# Side-chain replacements in a nanobody against a DUF2007 protein

The target is a DUF2007 domain-containing protein from Marinilabiliaceae.

Target sequence: MKRIIYGHRVDIEIYKALLEEADITCLVKNEFEEAASAGFGSGLPGNADLFVDESDFDKAETIINAYKESNE

Starting nanobody, numbered sequentially along the chain: QVQLVESGGGSVQPGESLRLSCQASGRGSFILTFAWYRQAPGKQRELVARITLADRAKYGDSAWGRFTISRDNTRNTVYLQMTSLNVEDTAVYYCNGEKRKLRPGQPPASYWGRGTQVTVSS

Structure prediction before any mutation:
């Protein structure tokens, strides 16, 4: 899996819901839990990473960008 | 506010083809599911085709094997390729777009274009 976007958890959950509507498998990793697991408190509590399969990366990026442009 | 604008309608002879387009625009205009409906004079509006964000298409009985729906998310646009047209396809064709709730407190919404006339005459 490849990281496609990083941001606030609320936005990441919206992008996850969009990709699920497109039948794209994705994974959310909470940056705070990742840093705490490694013994460092360097992550921001409200932020997360979104991951997709490499084969879906271009399609997923297109959907996310189109969504962001329409909501400005 | 969201606007759907259809184009590509017109008058053709039986057996000919037309391609309809519908572009969504405005703030919050990203559409999860597009559809085409049509309404002939004196008839109820009927589904022609619908397509999801996953490119999954479903067709009404009237479209059986002659029409193809597709979408281009970079242009926020849905298309209907119509082939082998006959006089019974004469109708106003309406674009429909659906958004579902992605944030708490945001209601689901459905939007309609003003329609485009397709006329098939011998």
């Amino acid at each position: 899996m490849k990281r496609i976007i990083y941001g606030h958890r609320v936005d990441i959950e919206i992008y996850k819901a969009l990709l699920e509507e497109a039948d794209i498998t994705c994974l959310v990793k909470n940056e705070f839990e990742e840093a705490a697991s490694a013994g460092f408190g360097s992550g921001l509590p409200g932020n997360a990473d979104l991951f997709v399969d490499e084969s879906d990366f271009d399609k997923a990026e297109t959907i996310i960008n189109a969504y962001k442009e329409s909501n400005e | 506010q969201v606007q759907l604008v259809e184009s590509g309608g017109g008058s053709v002879q039986p057996g000919e083809s037309l391609r309809l387009s519908c572009q969504a625009s405005g703030r919050g205009s990203f559409i999860l599911t597009f559809a085409w409906y049509r309404q002939a004079p004196g008839k109820q509006r009927e589904l022609v085709a619908r397509i999801t964000l996953a490119d999954r298409a479903k067709y009404g009985d009237s479209a059986w094997g002659r029409f193809t729906i597709s979408r281009d998310n970079t242009r926020n646009t849905v298309y209907l390729q119509m082939t082998s047209l006959n006089v019974e396809d004469t109708a106003v064709y309406y674009c429909n777009g659906e958004k579902r709730k992605l944030r708490p407190g945001q209601p689901p919404a459905s939007y309609w274009g003003r329609g485009t006339q397709v006329t098939v005459s011998s």

All structures and binding effects described here are computed predictions, not measurements.

## R27L+S29N+R56H+L102I

R27L+S29N+R56H+L102I is predicted to strongly disfavor binding relative to the starting design, which is the initial reference. In that design, R27 rests against target E72, S29 grazes target S70, R56 forms a salt bridge with target D23, and L102 lies against target L18 and Y67. The variant has no reliable placement, perhaps partly because mostly uncharged histidine pairs poorly with aspartate.

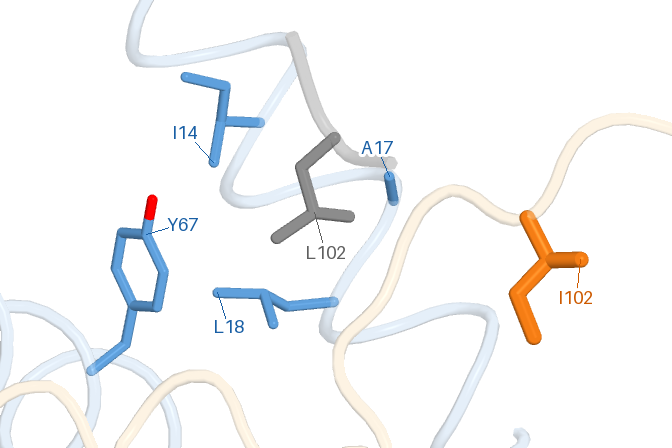
L102I is overlaid on the reference pose near target I14, L18 and Y67, with the old side chain gray, the new orange and target residues blue. Dashes in these pictures mark polar contacts in a single prediction; a bond that most other predictions lack is treated as absent in the text.

## L53V+R56N+R100P+L102V

The predicted outcome of L53V+R56N+R100P+L102V for target engagement is a large loss. Reference L53 sits among target L18, E21, A22 and I63, while R100 forms a salt bridge with target E21. Shortening both leucines and removing both positive charges plausibly explains why no credible complex emerges.

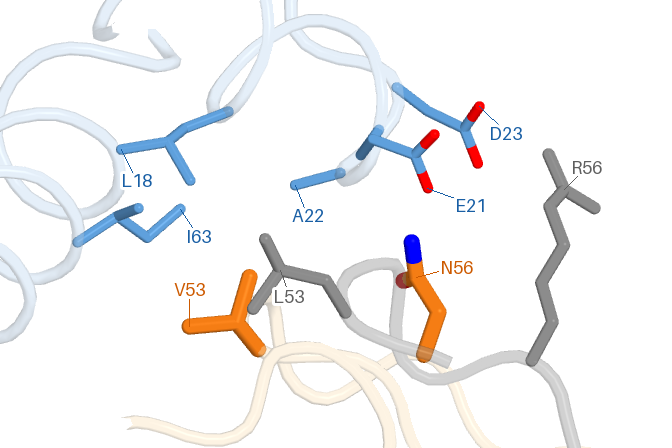
L53V and R56N are shown with target L18, E21, A22, D23 and I63.

## G28L+L53V+R100K+L102Y

Modelled with the target, G28L+L53V+R100K+L102Y is seemingly a much weaker binder, with no settled orientation. Reference G28, in CDR1, makes a backbone-to-backbone hydrogen bond with target S70, and leucine may restrict the necessary loop conformation. Lysine preserves the charge at 100, but the accompanying replacements obscure its effect.

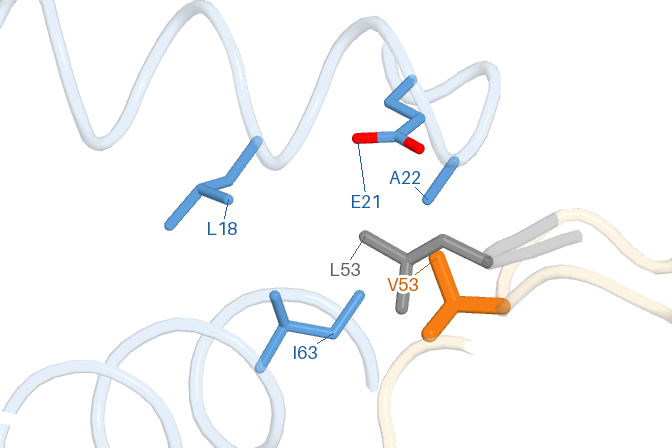
L53V is shown with target L18, E21, A22 and I63.

## I31M+R56K+A109G+S110D

I31M+R56K+A109G+S110D has an essentially neutral predicted influence on binding, so the reference stands. Binder positions 31, 109 and 110 make no persistent target contact before or after. K56 keeps the salt bridge to target D23, suggesting that either positive side chain serves. Binder R103, which lies against target I14, gains a salt bridge to target D11.

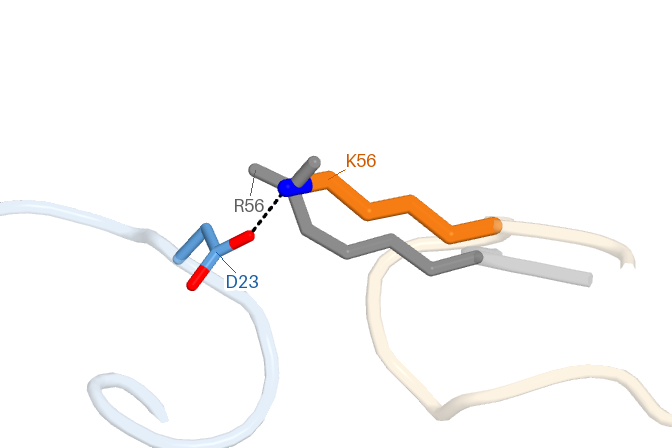
R56K is shown with target D23.

## F30W+R100M

For F30W+R100M, the computed outcome is a steep loss of engagement, leaving no dependable binding geometry. Reference F30 nestles against target L18, A66 and Y67, and its backbone hydrogen-bonds to target S70. Tryptophan may crowd this hydrophobic patch, while methionine cannot pair ionically with target E21.

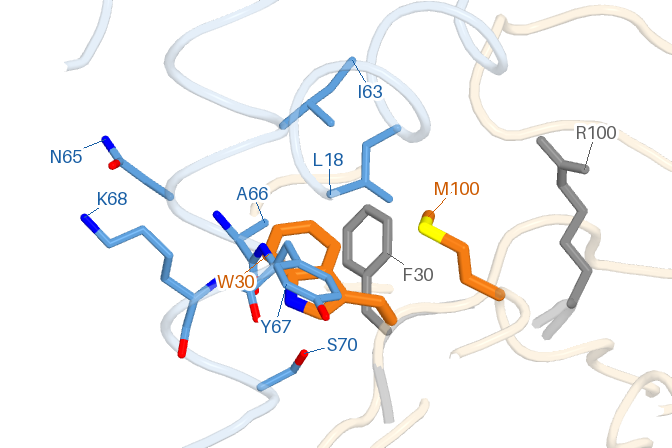
F30W and R100M are overlaid on the reference pose near target L18, A66, Y67 and S70.

## S29G+F30W

The S29G+F30W variant appears far weaker in modelling and cannot be placed reliably. Since S29 only brushes target S70, the enlarged ring at 30 is the likelier cause, although glycine could also loosen CDR1.

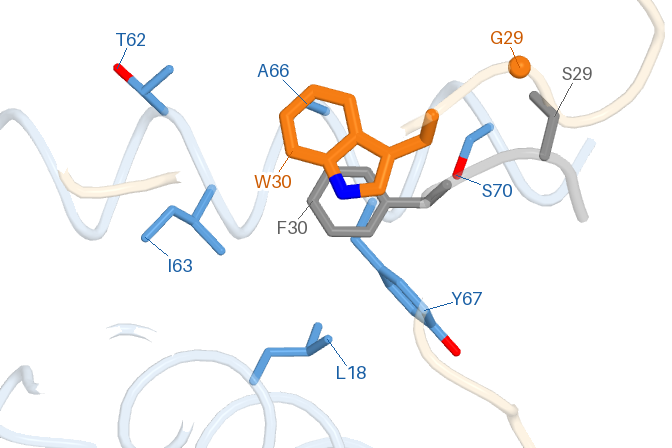
F30W and S29G are shown with target L18, A66, Y67 and S70.

## S29D+A54G

S29D+A54G is expected to disfavor binding heavily, and its position on the target is unresolved. Reference A54, in CDR2, fits against target A22 and D23. Glycine removes that methyl group, while aspartate at 29 brings negative charge toward an acidic target; either could contribute.

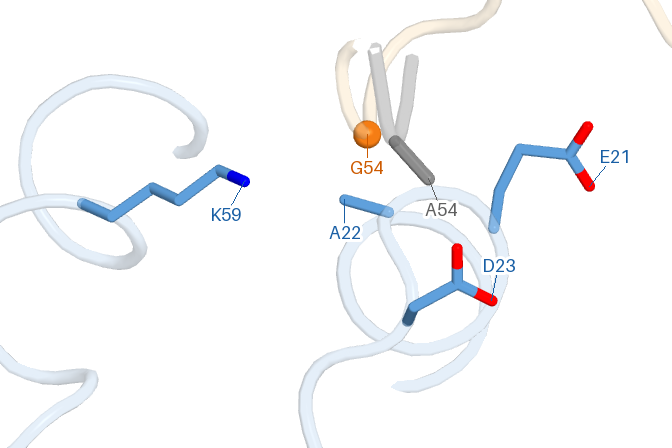
A54G is shown with target E21, A22, D23 and K59.

## F30Y+R56H

The predicted result of F30Y+R56H is a major loss, without a convincing complex. Tyrosine adds a hydroxyl to the ring facing target L18, A66 and Y67, where burying it could be costly. Histidine probably also forfeits the salt bridge to target D23.

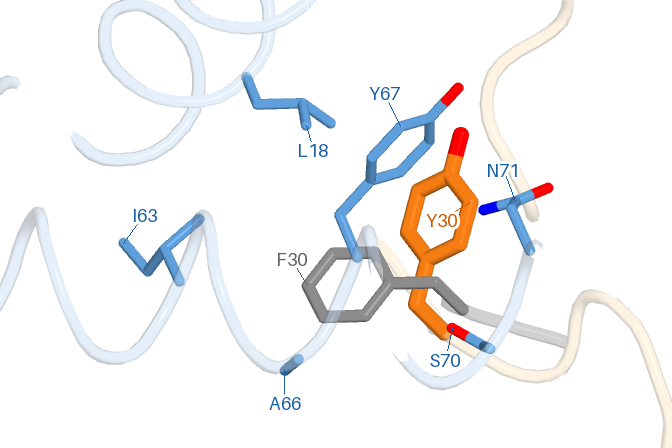
F30Y is shown with target L18, I63, A66, Y67 and S70.

## G28S+S29Q+F30W+L53Y

As modelled, G28S+S29Q+F30W+L53Y seems a far poorer binder and finds no consistent placement. F30 and L53 both touch target L18 in the reference, so enlarging both may overfill that surface. The replacements at 28 and 29 could also disturb the backbone bonding to target S70.

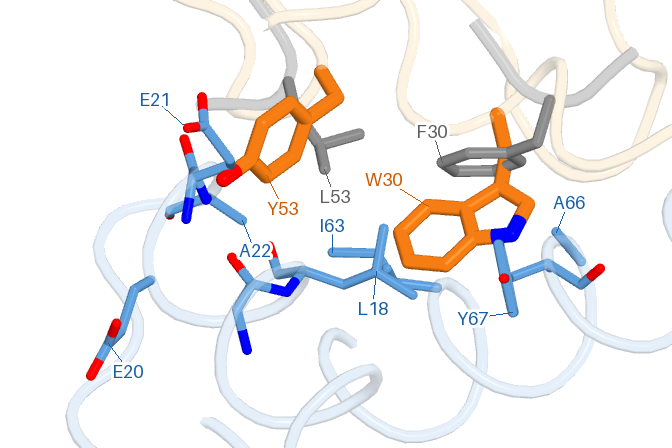
F30W and L53Y are overlaid on the reference pose near target L18, E21, A22, I63 and Y67.

## L32S+L53S

L32S+L53S within the binding loops is predicted to work strongly against binding, and no trustworthy arrangement remains. Reference L32 only skims target L18 and E21, whereas L53 contacts them more fully. Small, polar serines presumably leave this stretch of target helix poorly covered.

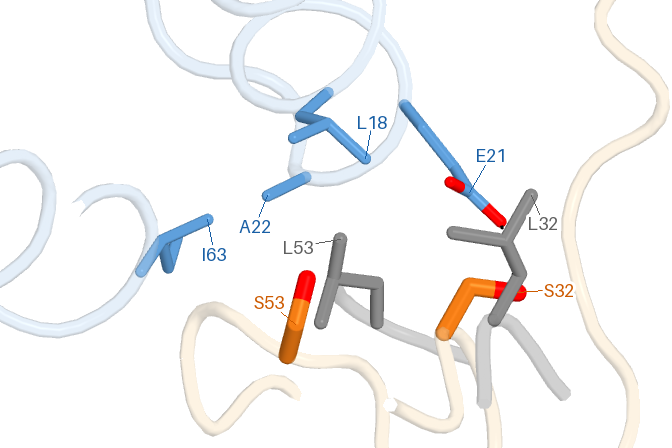
L53S and L32S are shown with target L18, E21, A22 and I63.

## F30W+L32I

F30W+L32I yields a large computed loss of engagement and an indeterminate complex. Isoleucine preserves hydrophobicity near target L18 and E21, though it branches differently. The repeated losses with W30 suggest a size limit beside target A66 and Y67, but tryptophan is never tested alone.

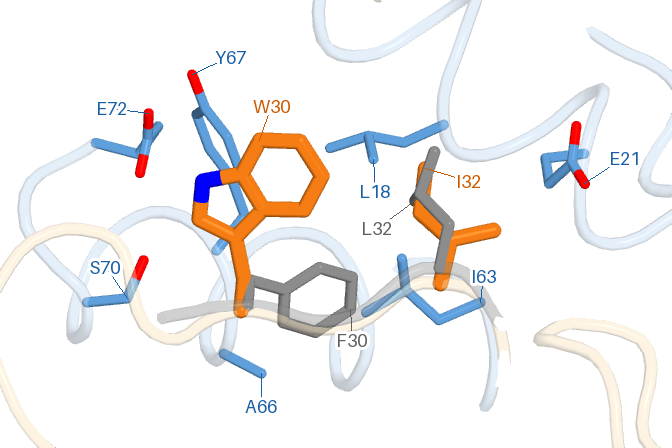
F30W and L32I are shown with target L18, E21, A66 and Y67.

## Q106E+A109G

Modelled in complex, Q106E+A109G is seemingly a stronger binder, and it becomes the reference. In CDR3, Q106 has no lasting target contact, whereas E106 lightly touches target Y67; position 109 still makes none. R103 gains a salt bridge to target D11, while F30 loses its backbone hydrogen bond to target S70. The same bridge appears in the neutral variant containing A109G, so these contacts do not fully explain the gain.

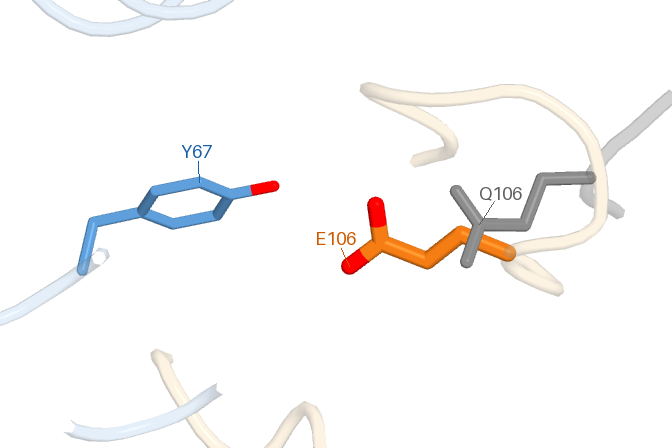
Q106E is shown with target Y67.

## F30S+R103H

F30S+R103H is predicted to disfavor binding severely, with no reliable fit to the target. Serine removes the ring covering target L18, A66 and Y67. Reference R103 pairs with target D11, lies against target I14 and hydrogen-bonds to target Y67, and histidine probably lacks the reach and charge to substitute.

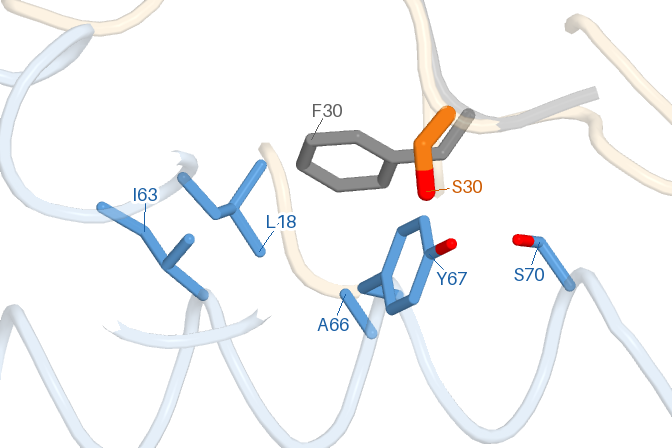
F30S is overlaid on the reference pose near target L18, A66, Y67 and S70.

## L32F+R56K+R100K+K101A

The predicted outcome of L32F+R56K+R100K+K101A is improved engagement, and this variant becomes the reference. Where L32 rests against target E21, F32 covers both L18 and E21. K56 and K100 preserve the salt bridges to target D23 and E21, and K100 also lies closely against E21. Position 101 stays out of steady contact, while L102 gains contact with target I14. Fuller hydrophobic coverage with conserved charge pairing is a plausible explanation, though no replacement can be credited individually.

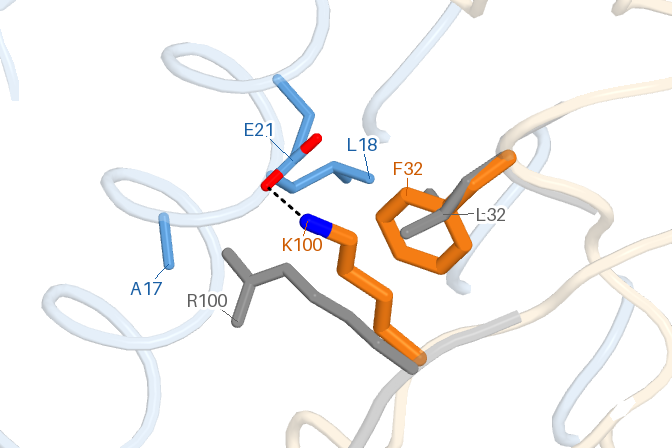
L32F and R100K are shown with target A17, L18 and E21.

## R27Y+S29W+L53Y+E106N

The modelled R27Y+S29W+L53Y+E106N variant looks much weaker and has no well-defined orientation. Bulky rings replace R27 and S29, which only graze the target around S70, and L53, which fits against target E21, A22 and I63. Crowding is plausible, and asparagine may miss the hydrogen bond that E106 makes to target Y67 in the current reference.

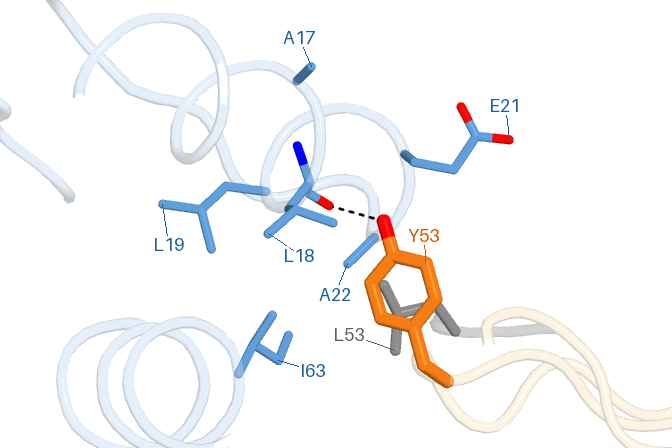
L53Y is shown with target L18, E21, A22 and I63.

## G26P+R27V+R103K+E106D

G26P+R27V+R103K+E106D is computed to disfavor binding sharply, leaving its placement uncertain. G26 and R27 touch the target only lightly near S70, but proline could reshape CDR1. K103 and D106 retain their charges, yet these shorter side chains may not reach target D11 and Y67, respectively.

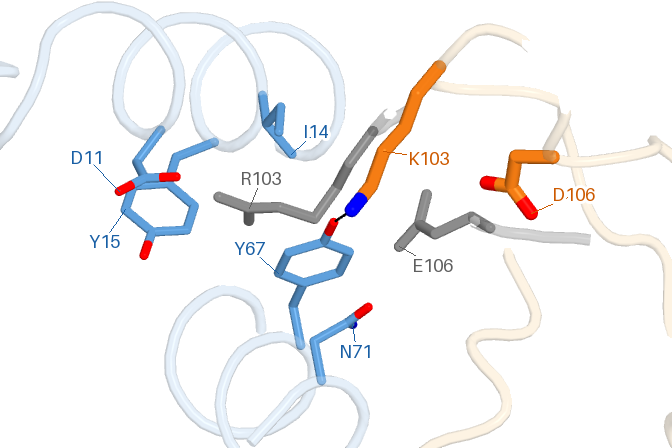
R103K and E106D are shown with target D11, I14, Y15 and Y67.

## F32H+A54Q+K100D+E106Y

For F32H+A54Q+K100D+E106Y, the expected outcome is a large loss, with no credible complex. Aspartate replaces the lysine paired with target E21, probably turning attraction into repulsion. Histidine offers target L18 a more polar ring, glutamine may crowd target A22 and D23, and tyrosine removes the carboxylate bonded to target Y67.

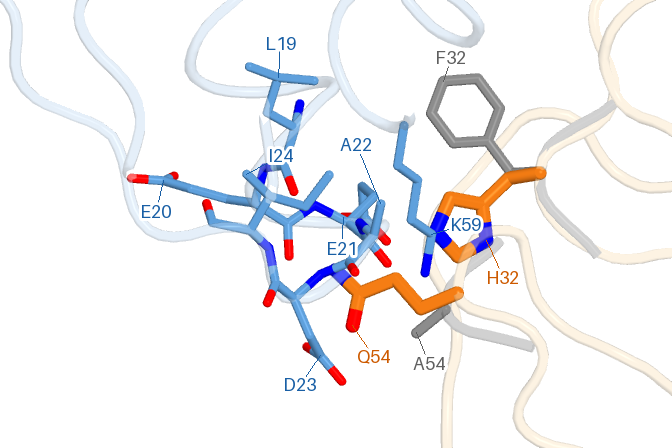
A54Q and F32H are overlaid on the reference pose near target E21, A22 and D23.

## The resulting design and the target's preferences

The best design carries L32F+R56K+R100K+K101A+Q106E+A109G. It is predicted to bind far better than the starting nanobody, with moderate confidence in the modelled interface.

Final sequence: QVQLVESGGGSVQPGESLRLSCQASGRGSFIFTFAWYRQAPGKQRELVARITLADKAKYGDSAWGRFTISRDNTRNTVYLQMTSLNVEDTAVYYCNGEKKALRPGEPPGSYWGRGTQVTVSS

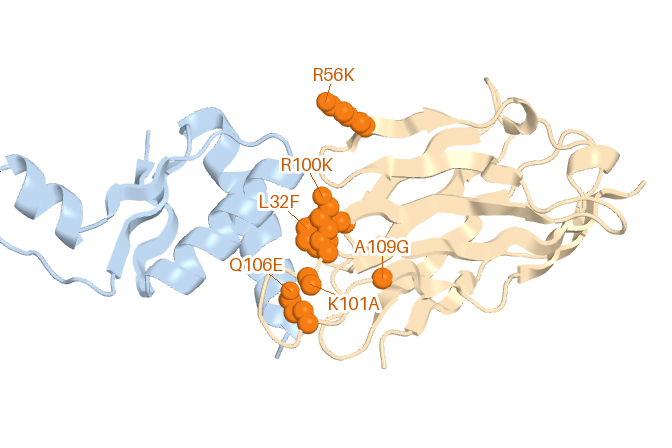
The final complex shows the target in pale blue, the binder in pale orange and side chains differing from the start as orange spheres.

The predictions favor closely fitted hydrophobic side chains over the target's helices. Binder F30 covers target L18, A66 and Y67; F32 covers L18 and E21; L53 meets E21, A22 and I63; and L102 lies against I14, L18 and Y67. Small residues complete the fit, with binder A54 against target A22 and D23, and the G28 backbone bonded to target S70.

Around this core, the models favor complementary charge: lysine or arginine at binder 56 and 100 for target D23 and E21, and arginine at 103 for target D11. Binder D55 pairs with target K59, and E106 hydrogen-bonds to target Y67.

The predictions argue against enlarging or shrinking F30 and L53, replacing G28, A54 or L102, placing polar residues at 32, or removing the positive charges facing the target's acids. Because every variant combines replacements, these preferences remain inferences, best supported at repeatedly varied positions such as 30 and 53.